Client: The target is a CdiI immunity protein domain-containing protein from Rossellomorea marisflavi: MNLESKLEMFKYFLECYFNESANYEGLEELVNVFNEEQIDYRIRLYKELTYILNADHIDYAQDFIWIYGKRKMSKDKVYWLIELIQENVKTY

The starting design is an 82-residue minibinder: SEAEREREEALERVEAAMEEVKAQKKRVSKRLQKVIAELLAGDEERREELEREKEELKEILKAKGKEFEVLDQRRREIEALP

Computed backbone of the complex, before any changes:
């Protein structure tokens, strides 16, 4: 199983919610909108982001966000994005 | 085999439908993102109107999410076929 298939919900989030039209100031509200998704998707997103951090895949995440989120992020911004999503997504 | 070919074709159709629902969600989400940006800009004259539009767009996204969930379940059922 390749890394892209392990990040299916992160891809879904980027494609549907956080793409070239989004600004950073509205991100918390977009995560709150994502909280209307089914619980399985929310838990999977959280776990996928934890996997990126634990396996040190930040460089891959940069490219992933460029491809699916249509924006270039510094590594610091990628860490910030992950933290903000994980703080606001409801896994309950 | 013919059964495997039929399964792959069914899977392709479901996946194409899933991509179309994602495209629909993306279009609604783009509008929602603009409404959120306008709310952050603080136009008090339009705040009530914008909040109402935000809630309407969230309901549409929720409905599309349910459509995607049904298709996703069908995809998994097809993948489980022998």
């Amino acid at each position: 199983m390749n890394l892209e298939s392990k990040l299916e919900m992160f891809k879904y989030f980027l494609e549907c919610y956080f793409n070239e039209s989004a600004n950073y100031e509205g991100l918390e509200e977009l995560v709150n909108v994502f909280n209307e998704e089914q619980i399985d998707y929310r838990i999977r997103l959280y776990k996928e982001l934890t996997y990126i951090l634990n396996a040190d895949h930040i460089d891959y995440a940069q490219d992933f966000i460029w491809i699916y989120g249509k924006r270039k992020m510094s590594k610091d911004k990628v860490y910030w994005l992950i933290e903000l999503i994980q703080e606001n997504v409801k896994t309950y | 085999s013919e059964a495997e070919r039929e399964r792959e074709e069914a899977l392709e159709r479901v996946e194409a439908a899933m991509e179309e629902v994602k495209a629909q969600k993306k279009r609604v989400s783009k509008r929602l993102q603009k409404v959120i940006a306008e709310l952050l800009a603080g136009d008090e004259e339009r705040r009530e109107e914008l909040e109402r539009e935000k809630e309407e767009l969230k309901e549409i996204l929720k409905a599309k999410g349910k459509e995607f969930e049904v298709l996703d379940q069908r995809r998994r059922e097809i993948e489980a076929l022998p």

Where does it sit?

Consultant: Two binder helices lie across target helices and loops rich in tyrosine and glutamate. All structures and outcomes here are computed, not measured. Residues are the binder's unless marked as the target's.

Client: In helix 1, Lys25 touches target Tyr12, Cys16, Tyr17 and Glu37. In helix 2, Phe68 rests on target Tyr12 and Tyr41. Lys25→Arg with Phe68→Tyr: good idea or bad?

Consultant: Bad idea; predicted binding drops sharply. Arg25 keeps the polar contacts but leaves target Cys16, while Tyr68 keeps both partners. The contacts hardly explain so large a loss.

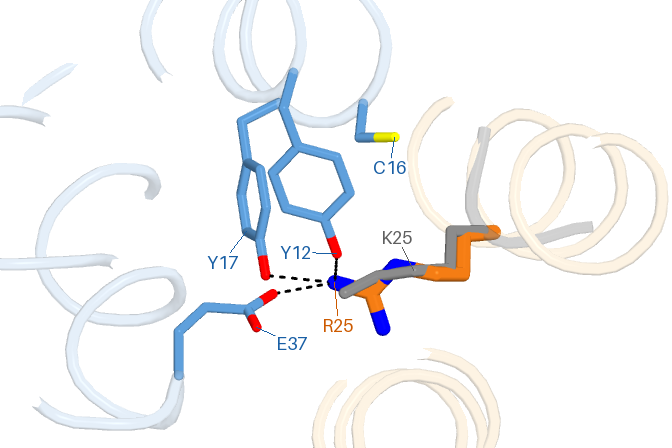
Lys25→Arg, old side chain gray and new orange, with target Tyr12, Cys16, Tyr17 and Glu37 in blue. Dashes in these pictures mark polar contacts in a single prediction; the description keeps to bonds found in a majority of the models.

Client: Ser29 hydrogen-bonds to the target's Cys16 backbone, Ala37 grazes target Asn23, and Glu69 meets target Gln38. Is binding impaired by Ser29→Leu, Ala37→Tyr and Glu69→Thr?

Consultant: Yes, severely, in the prediction. Tyr37 and Thr69 add hydrogen bonds, but Leu29 only packs against target Cys16 and Tyr17. Losing serine's bond may outweigh those additions.

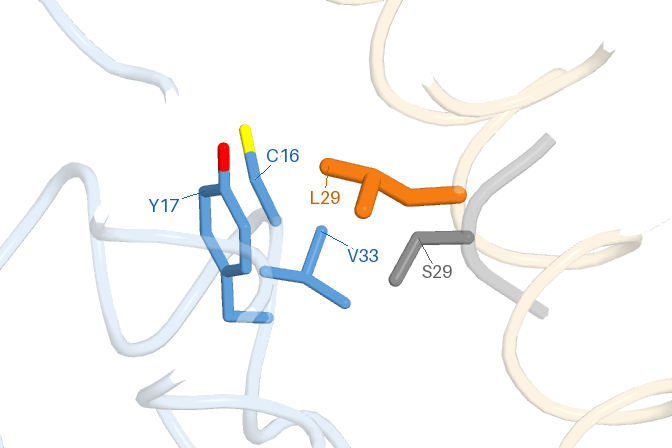
Ser29→Leu beside target Cys16, Tyr17 and Val33.

Client: Rate Lys25→Arg with Ser29→Asp, where both original residues touch target Cys16.

Consultant: Very harmful to predicted binding, most likely. Neither new residue can be placed reliably, so contacts offer no explanation, though charged aspartate cannot donate serine's hydrogen bond.

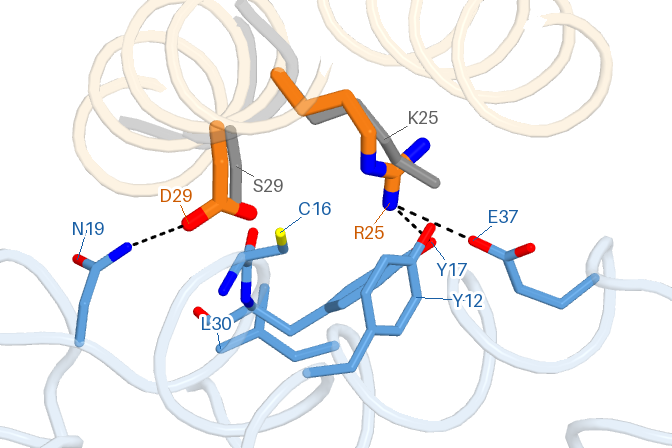
Lys25→Arg and Ser29→Asp with target Tyr12, Cys16 and Tyr17.

Client: Lys30 pairs with target Glu20, Gln33 bonds to the target backbone at Tyr17 and Ala22, and Phe68 meets its two target tyrosines. True or false: Lys30→Glu, Gln33→Val and Phe68→Leu loosen binding.

Consultant: True, modelled binding is far weaker. The salt bridge and backbone bonds disappear, and Leu68 only brushes target Tyr41. Any of these losses could contribute.

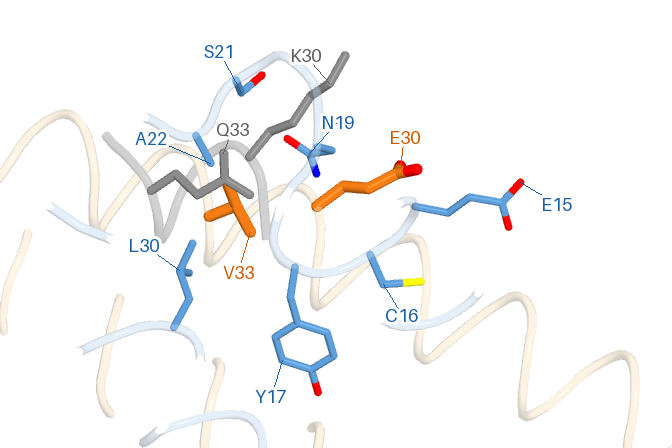
Gln33→Val and Lys30→Glu near target Tyr17, Asn19 and Ala22.

Client: Lys26 leans on target Asn19, and Ala37 scarcely reaches target Asn23. Are Lys26→Arg and Ala37→Ser a good idea?

Consultant: Yes, predicted affinity rises, and this becomes the current lead. Arg26 hydrogen-bonds to the target's Glu15 backbone and Ser37 to target Asn23. Either new donor may help secure helix 1.

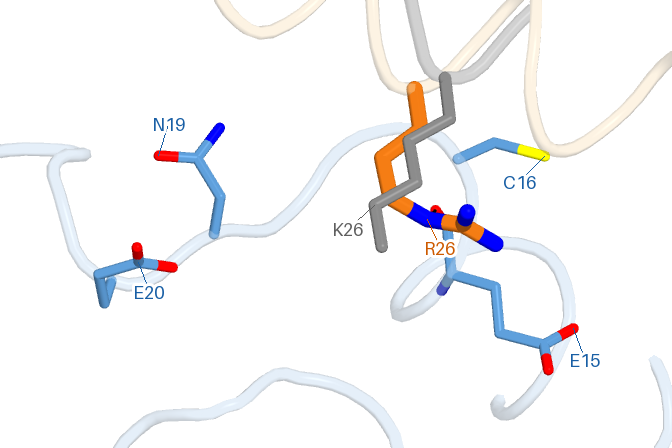
Lys26→Arg near target Glu15 and Asn19.

Client: Lys25 hydrogen-bonds to target Tyr12 and Tyr17 and pairs with target Glu37; Glu69 touches target Gln38. Do Lys25→Met and Glu69→Ala impair binding?

Consultant: Not at all; predicted binding is enhanced, and both carry forward. Met25 nestles against target Tyr12, Cys16 and Tyr17, while Ala69 makes little contact. That aromatic patch may prefer a flexible, nonpolar chain to a charge.

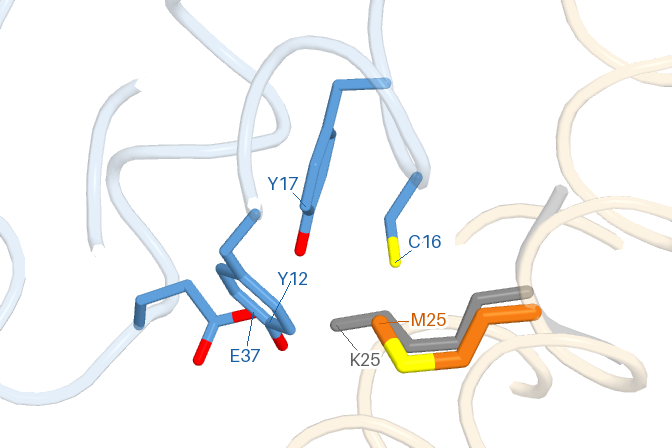
Lys25→Met among target Tyr12, Cys16, Tyr17 and Glu37.

Client: Lys22 touches target Tyr12 and Cys16 and pairs with target Glu15; Lys30 now meets target Ser21. Rate Lys22→Pro with Lys30→Glu.

Consultant: Very harmful, by the prediction. Pro22 loses the salt bridge and may distort helix 1, while Glu30 sits near target Glu20, probably repelling it.

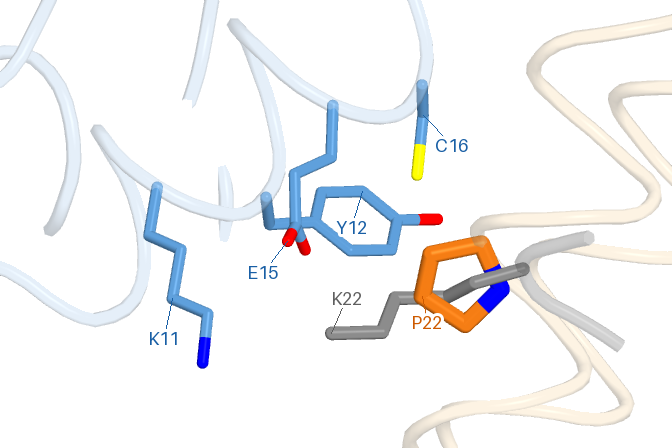
Lys22→Pro near target Tyr12, Glu15 and Cys16.

Client: Ile36 lies against target Glu29 and Leu30, and Leu61 against target Tyr17. True or false: Ile36→Phe with Leu61→Asn weakens binding.

Consultant: False; computed binding is roughly equal, so the current lead stays. Both keep their partners, and Asn61 adds a hydrogen bond to target Tyr17. Gains and losses elsewhere may cancel.

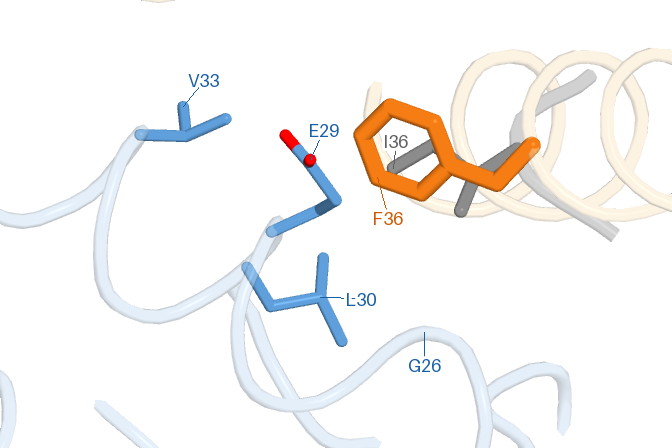
Ile36→Phe beside target Glu29 and Leu30.

Client: Leu61 touches target Tyr17, and Phe68 spans target Tyr12 and Tyr41. Leu61→Lys with Phe68→Met: good idea or bad?

Consultant: Bad idea; expected binding falls steeply. Lys61 bonds to the target's Cys16 backbone but brings charge against target Tyr17 and Val33, and Met68 loses target Tyr41. Both the charge and the missing ring could be costly.

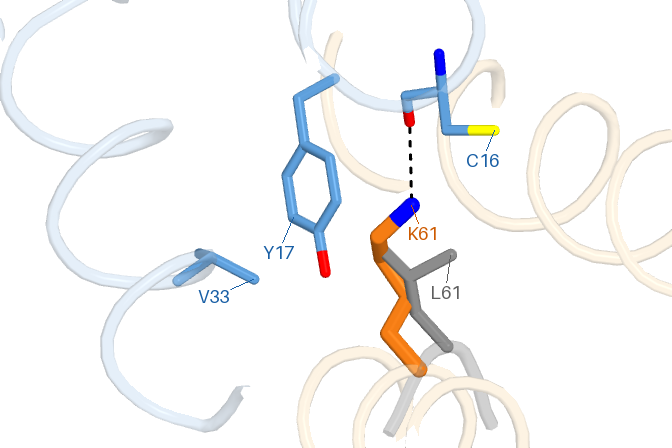
Leu61→Lys near target Cys16, Tyr17 and Val33.

Client: Ser29 bonds to target Cys16 and Asn19, Leu40 touches target Glu25, and Phe68 holds its tyrosine contacts. Is binding impaired by Ser29→Leu, Leu40→Pro and Phe68→Ile?

Consultant: Yes, predicted binding is impaired. Ile68 retains both tyrosines, but Leu29 forfeits the hydrogen bonds and Pro40 has no lasting contact. Proline may also unsettle the helix.

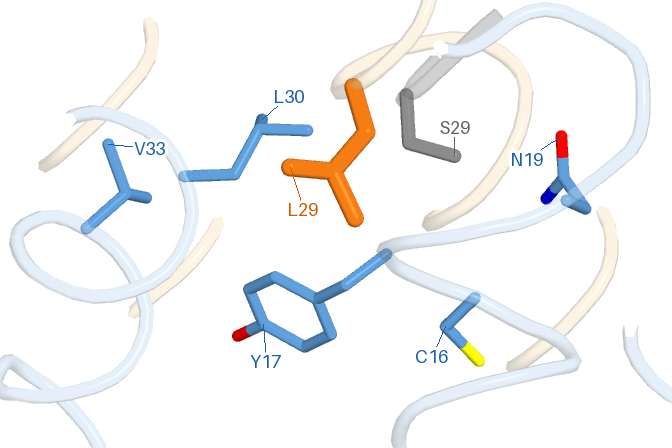
Ser29→Leu beside target Cys16, Tyr17 and Asn19.

Client: Ser29 has those same bonds, while in helix 2 Lys54 pairs with target Glu29 and Lys58 rests on target Val33. Rate Ser29→Thr, Lys54→Tyr and Lys58→Val.

Consultant: Beneficial to predicted binding, most likely, and all three join the current lead. Thr29 keeps the bond to target Cys16, Tyr54 packs against and hydrogen-bonds to target Glu29, and Val58 meets target Val33. Better nonpolar packing with the hydroxyl preserved is a plausible reason.

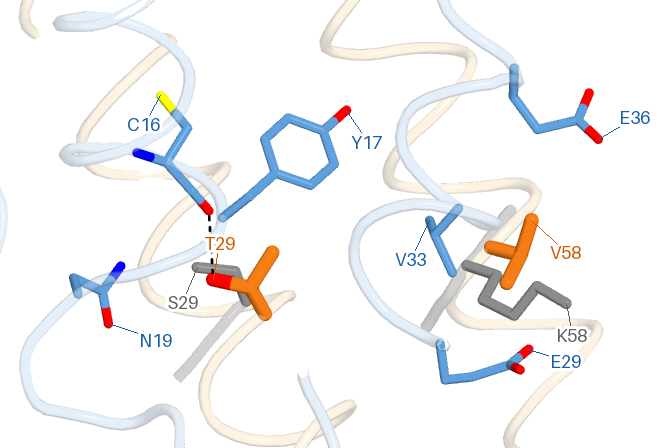
Ser29→Thr and Lys58→Val with target Cys16, Asn19 and Val33.

Client: Met25 touches target Tyr12, Cys16 and Tyr17, the last shared with Leu61. True or false: the Met25→Phe, Leu61→Ala variant binds less tightly than the current lead.

Consultant: True, as modelled. Phe25 keeps all three partners, but Ala61 no longer reaches target Tyr17. The rigid ring may fit less well, or alanine may leave a gap.

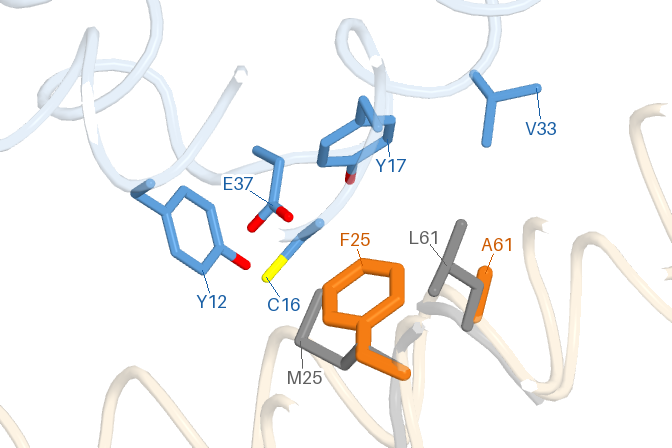
Met25→Phe and Leu61→Ala around target Tyr12, Cys16 and Tyr17.

Client: Met25 covers that same patch and shares target Tyr12 with Phe68. Met25→Asn with Phe68→Leu: good idea or bad?

Consultant: Bad idea; computed binding drops. Leu68 reaches target Tyr12 and Tyr41, but Asn25 trades its packing for a hydrogen bond to target Tyr12, and Lys22 loses its salt bridge. Reduced nonpolar coverage probably contributes.

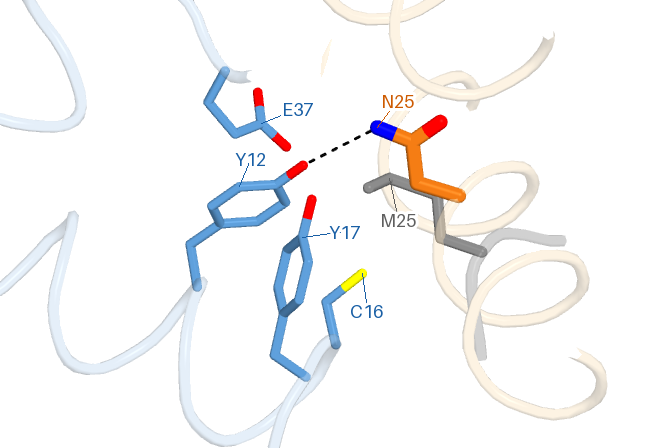
Met25→Asn among target Tyr12, Cys16 and Tyr17.

Client: Leu32 contacts target Val33, and Arg76 sits near the like-charged target Arg44. Do Leu32→Met and Arg76→His impair binding?

Consultant: Yes, in the prediction. Met32 still meets target Val33, His76 makes no stable contact, and Ile36 loses target Glu29. Leucine's shape may fit better, but the cause is unclear.

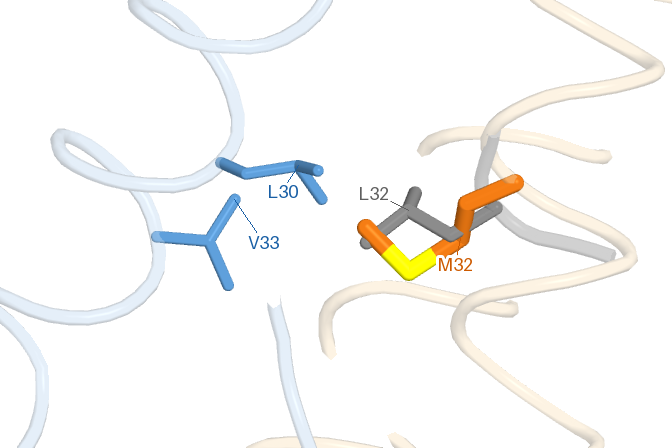
Leu32→Met beside target Leu30 and Val33.

Client: Leu32 and Arg76 have those same neighbours, and Lys62 lies against target Glu36 in a salt bridge. Rate Leu32→Ile, Lys62→Arg and Arg76→Tyr.

Consultant: Harmful to modelled binding, most likely. Ile32 loses target Val33, Arg62 keeps the bridge without the packing, and Tyr76 finds no steady partner. Looser packing may be responsible.

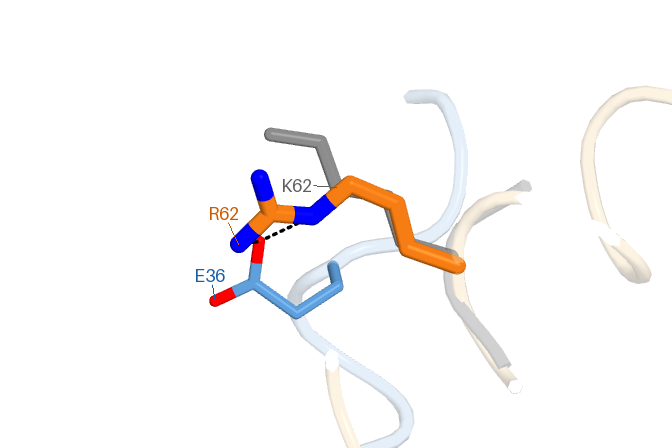
Lys62→Arg beside target Glu36.

Client: Phe68 rests on target Tyr12 and Tyr41, and Asp72 hydrogen-bonds to the latter. True or false: Phe68→Ala with Asp72→Ile weakens binding.

Consultant: True, predicted binding is much weaker. Ala68 reaches only target Tyr12, and Ile72 touches target Tyr41 without bonding. That tyrosine loses both its aromatic and its polar partner, which probably matters.

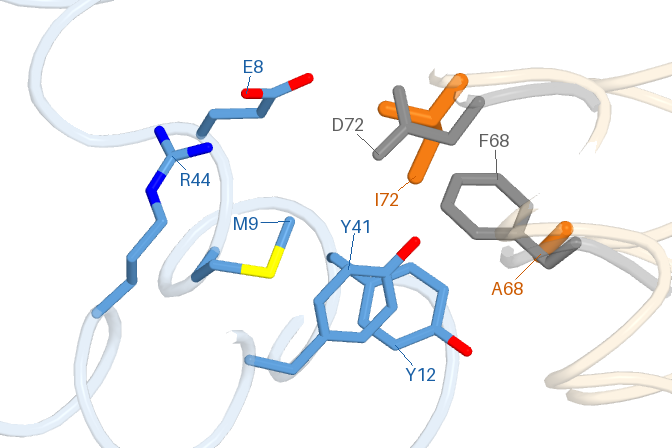
Phe68→Ala and Asp72→Ile near target Tyr12 and Tyr41.

Client: Lys22 pairs with target Glu15, Lys30 touches target Ser21, and Ile36 meets target Glu29 and Leu30. Lys22→Arg, Lys30→Phe and Ile36→Val: good idea or bad?

Consultant: Bad idea; expected binding drops sharply. Arg22 and Phe30 keep those partners, but Val36 merely skims target Gly26, and Val58 loses target Val33. The lost packing may explain part of it.

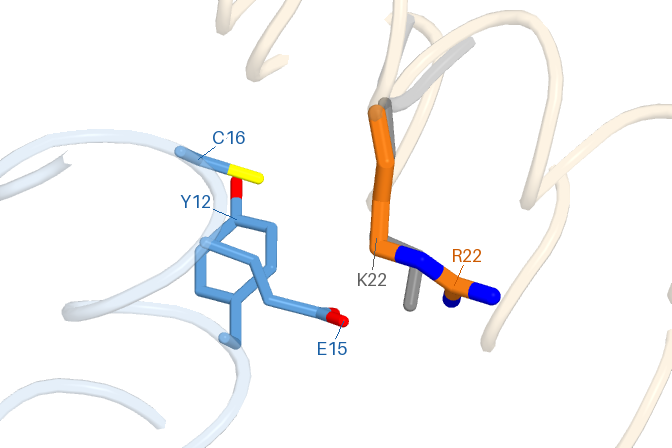
Lys22→Arg near target Tyr12, Glu15 and Cys16.

Client: Leu61 touches target Tyr17, and Arg75 pairs with target Glu8. Is binding impaired by Leu61→Glu with Arg75→Met?

Consultant: No, predicted binding is preserved, though neither replacement is kept. Glu61 lies against target Tyr17 and Val33, while Met75 gives up the salt bridge, suggesting that it is dispensable.

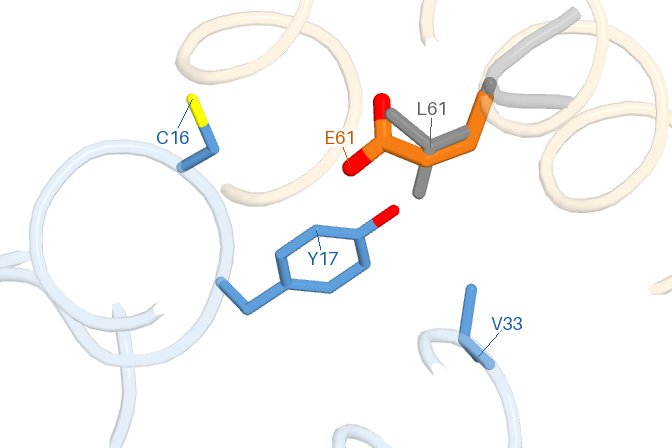
Leu61→Glu near target Cys16, Tyr17 and Val33.

Client: Which design is best overall?

Consultant: The one carrying Lys25→Met, Lys26→Arg, Ser29→Thr, Ala37→Ser, Lys54→Tyr, Lys58→Val and Glu69→Ala, predicted to bind far better than the start: SEAEREREEALERVEAAMEEVKAQMRRVTKRLQKVISELLAGDEERREELEREYEELVEILKAKGKEFAVLDQRRREIEALP

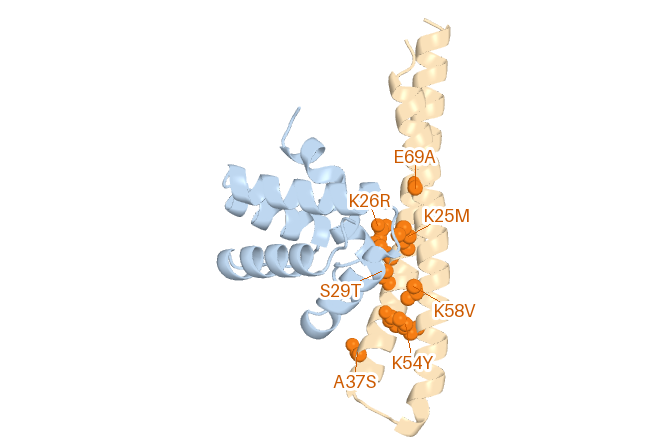
The final complex, target pale blue and binder pale orange, with side chains that differ from the start as orange spheres.

Client: What does this target want from a binder?

Consultant: Every trial combines replacements, so individual preferences are inferences. Around target Tyr12, Cys16, Tyr17 and Tyr41, the predictions favor flexible, nonpolar methionine at binder position 25, a small hydroxyl donor at 29, and phenylalanine at 68, with Asp72 bonding alongside. They favor Leu32, Ile36, Tyr54 and Val58 packing along target Glu29, Leu30 and Val33, with polar Gln33 and Ser37 bonding to the target loop at Asn23. Lys22 and Lys62 complement target glutamates, while positions 61 and 75 tolerate some change.

The predictions argue against proline in helix 1, glutamate at 30, leucine or aspartate at 29, shrinking Ile36, and replacing Phe68, even with tyrosine.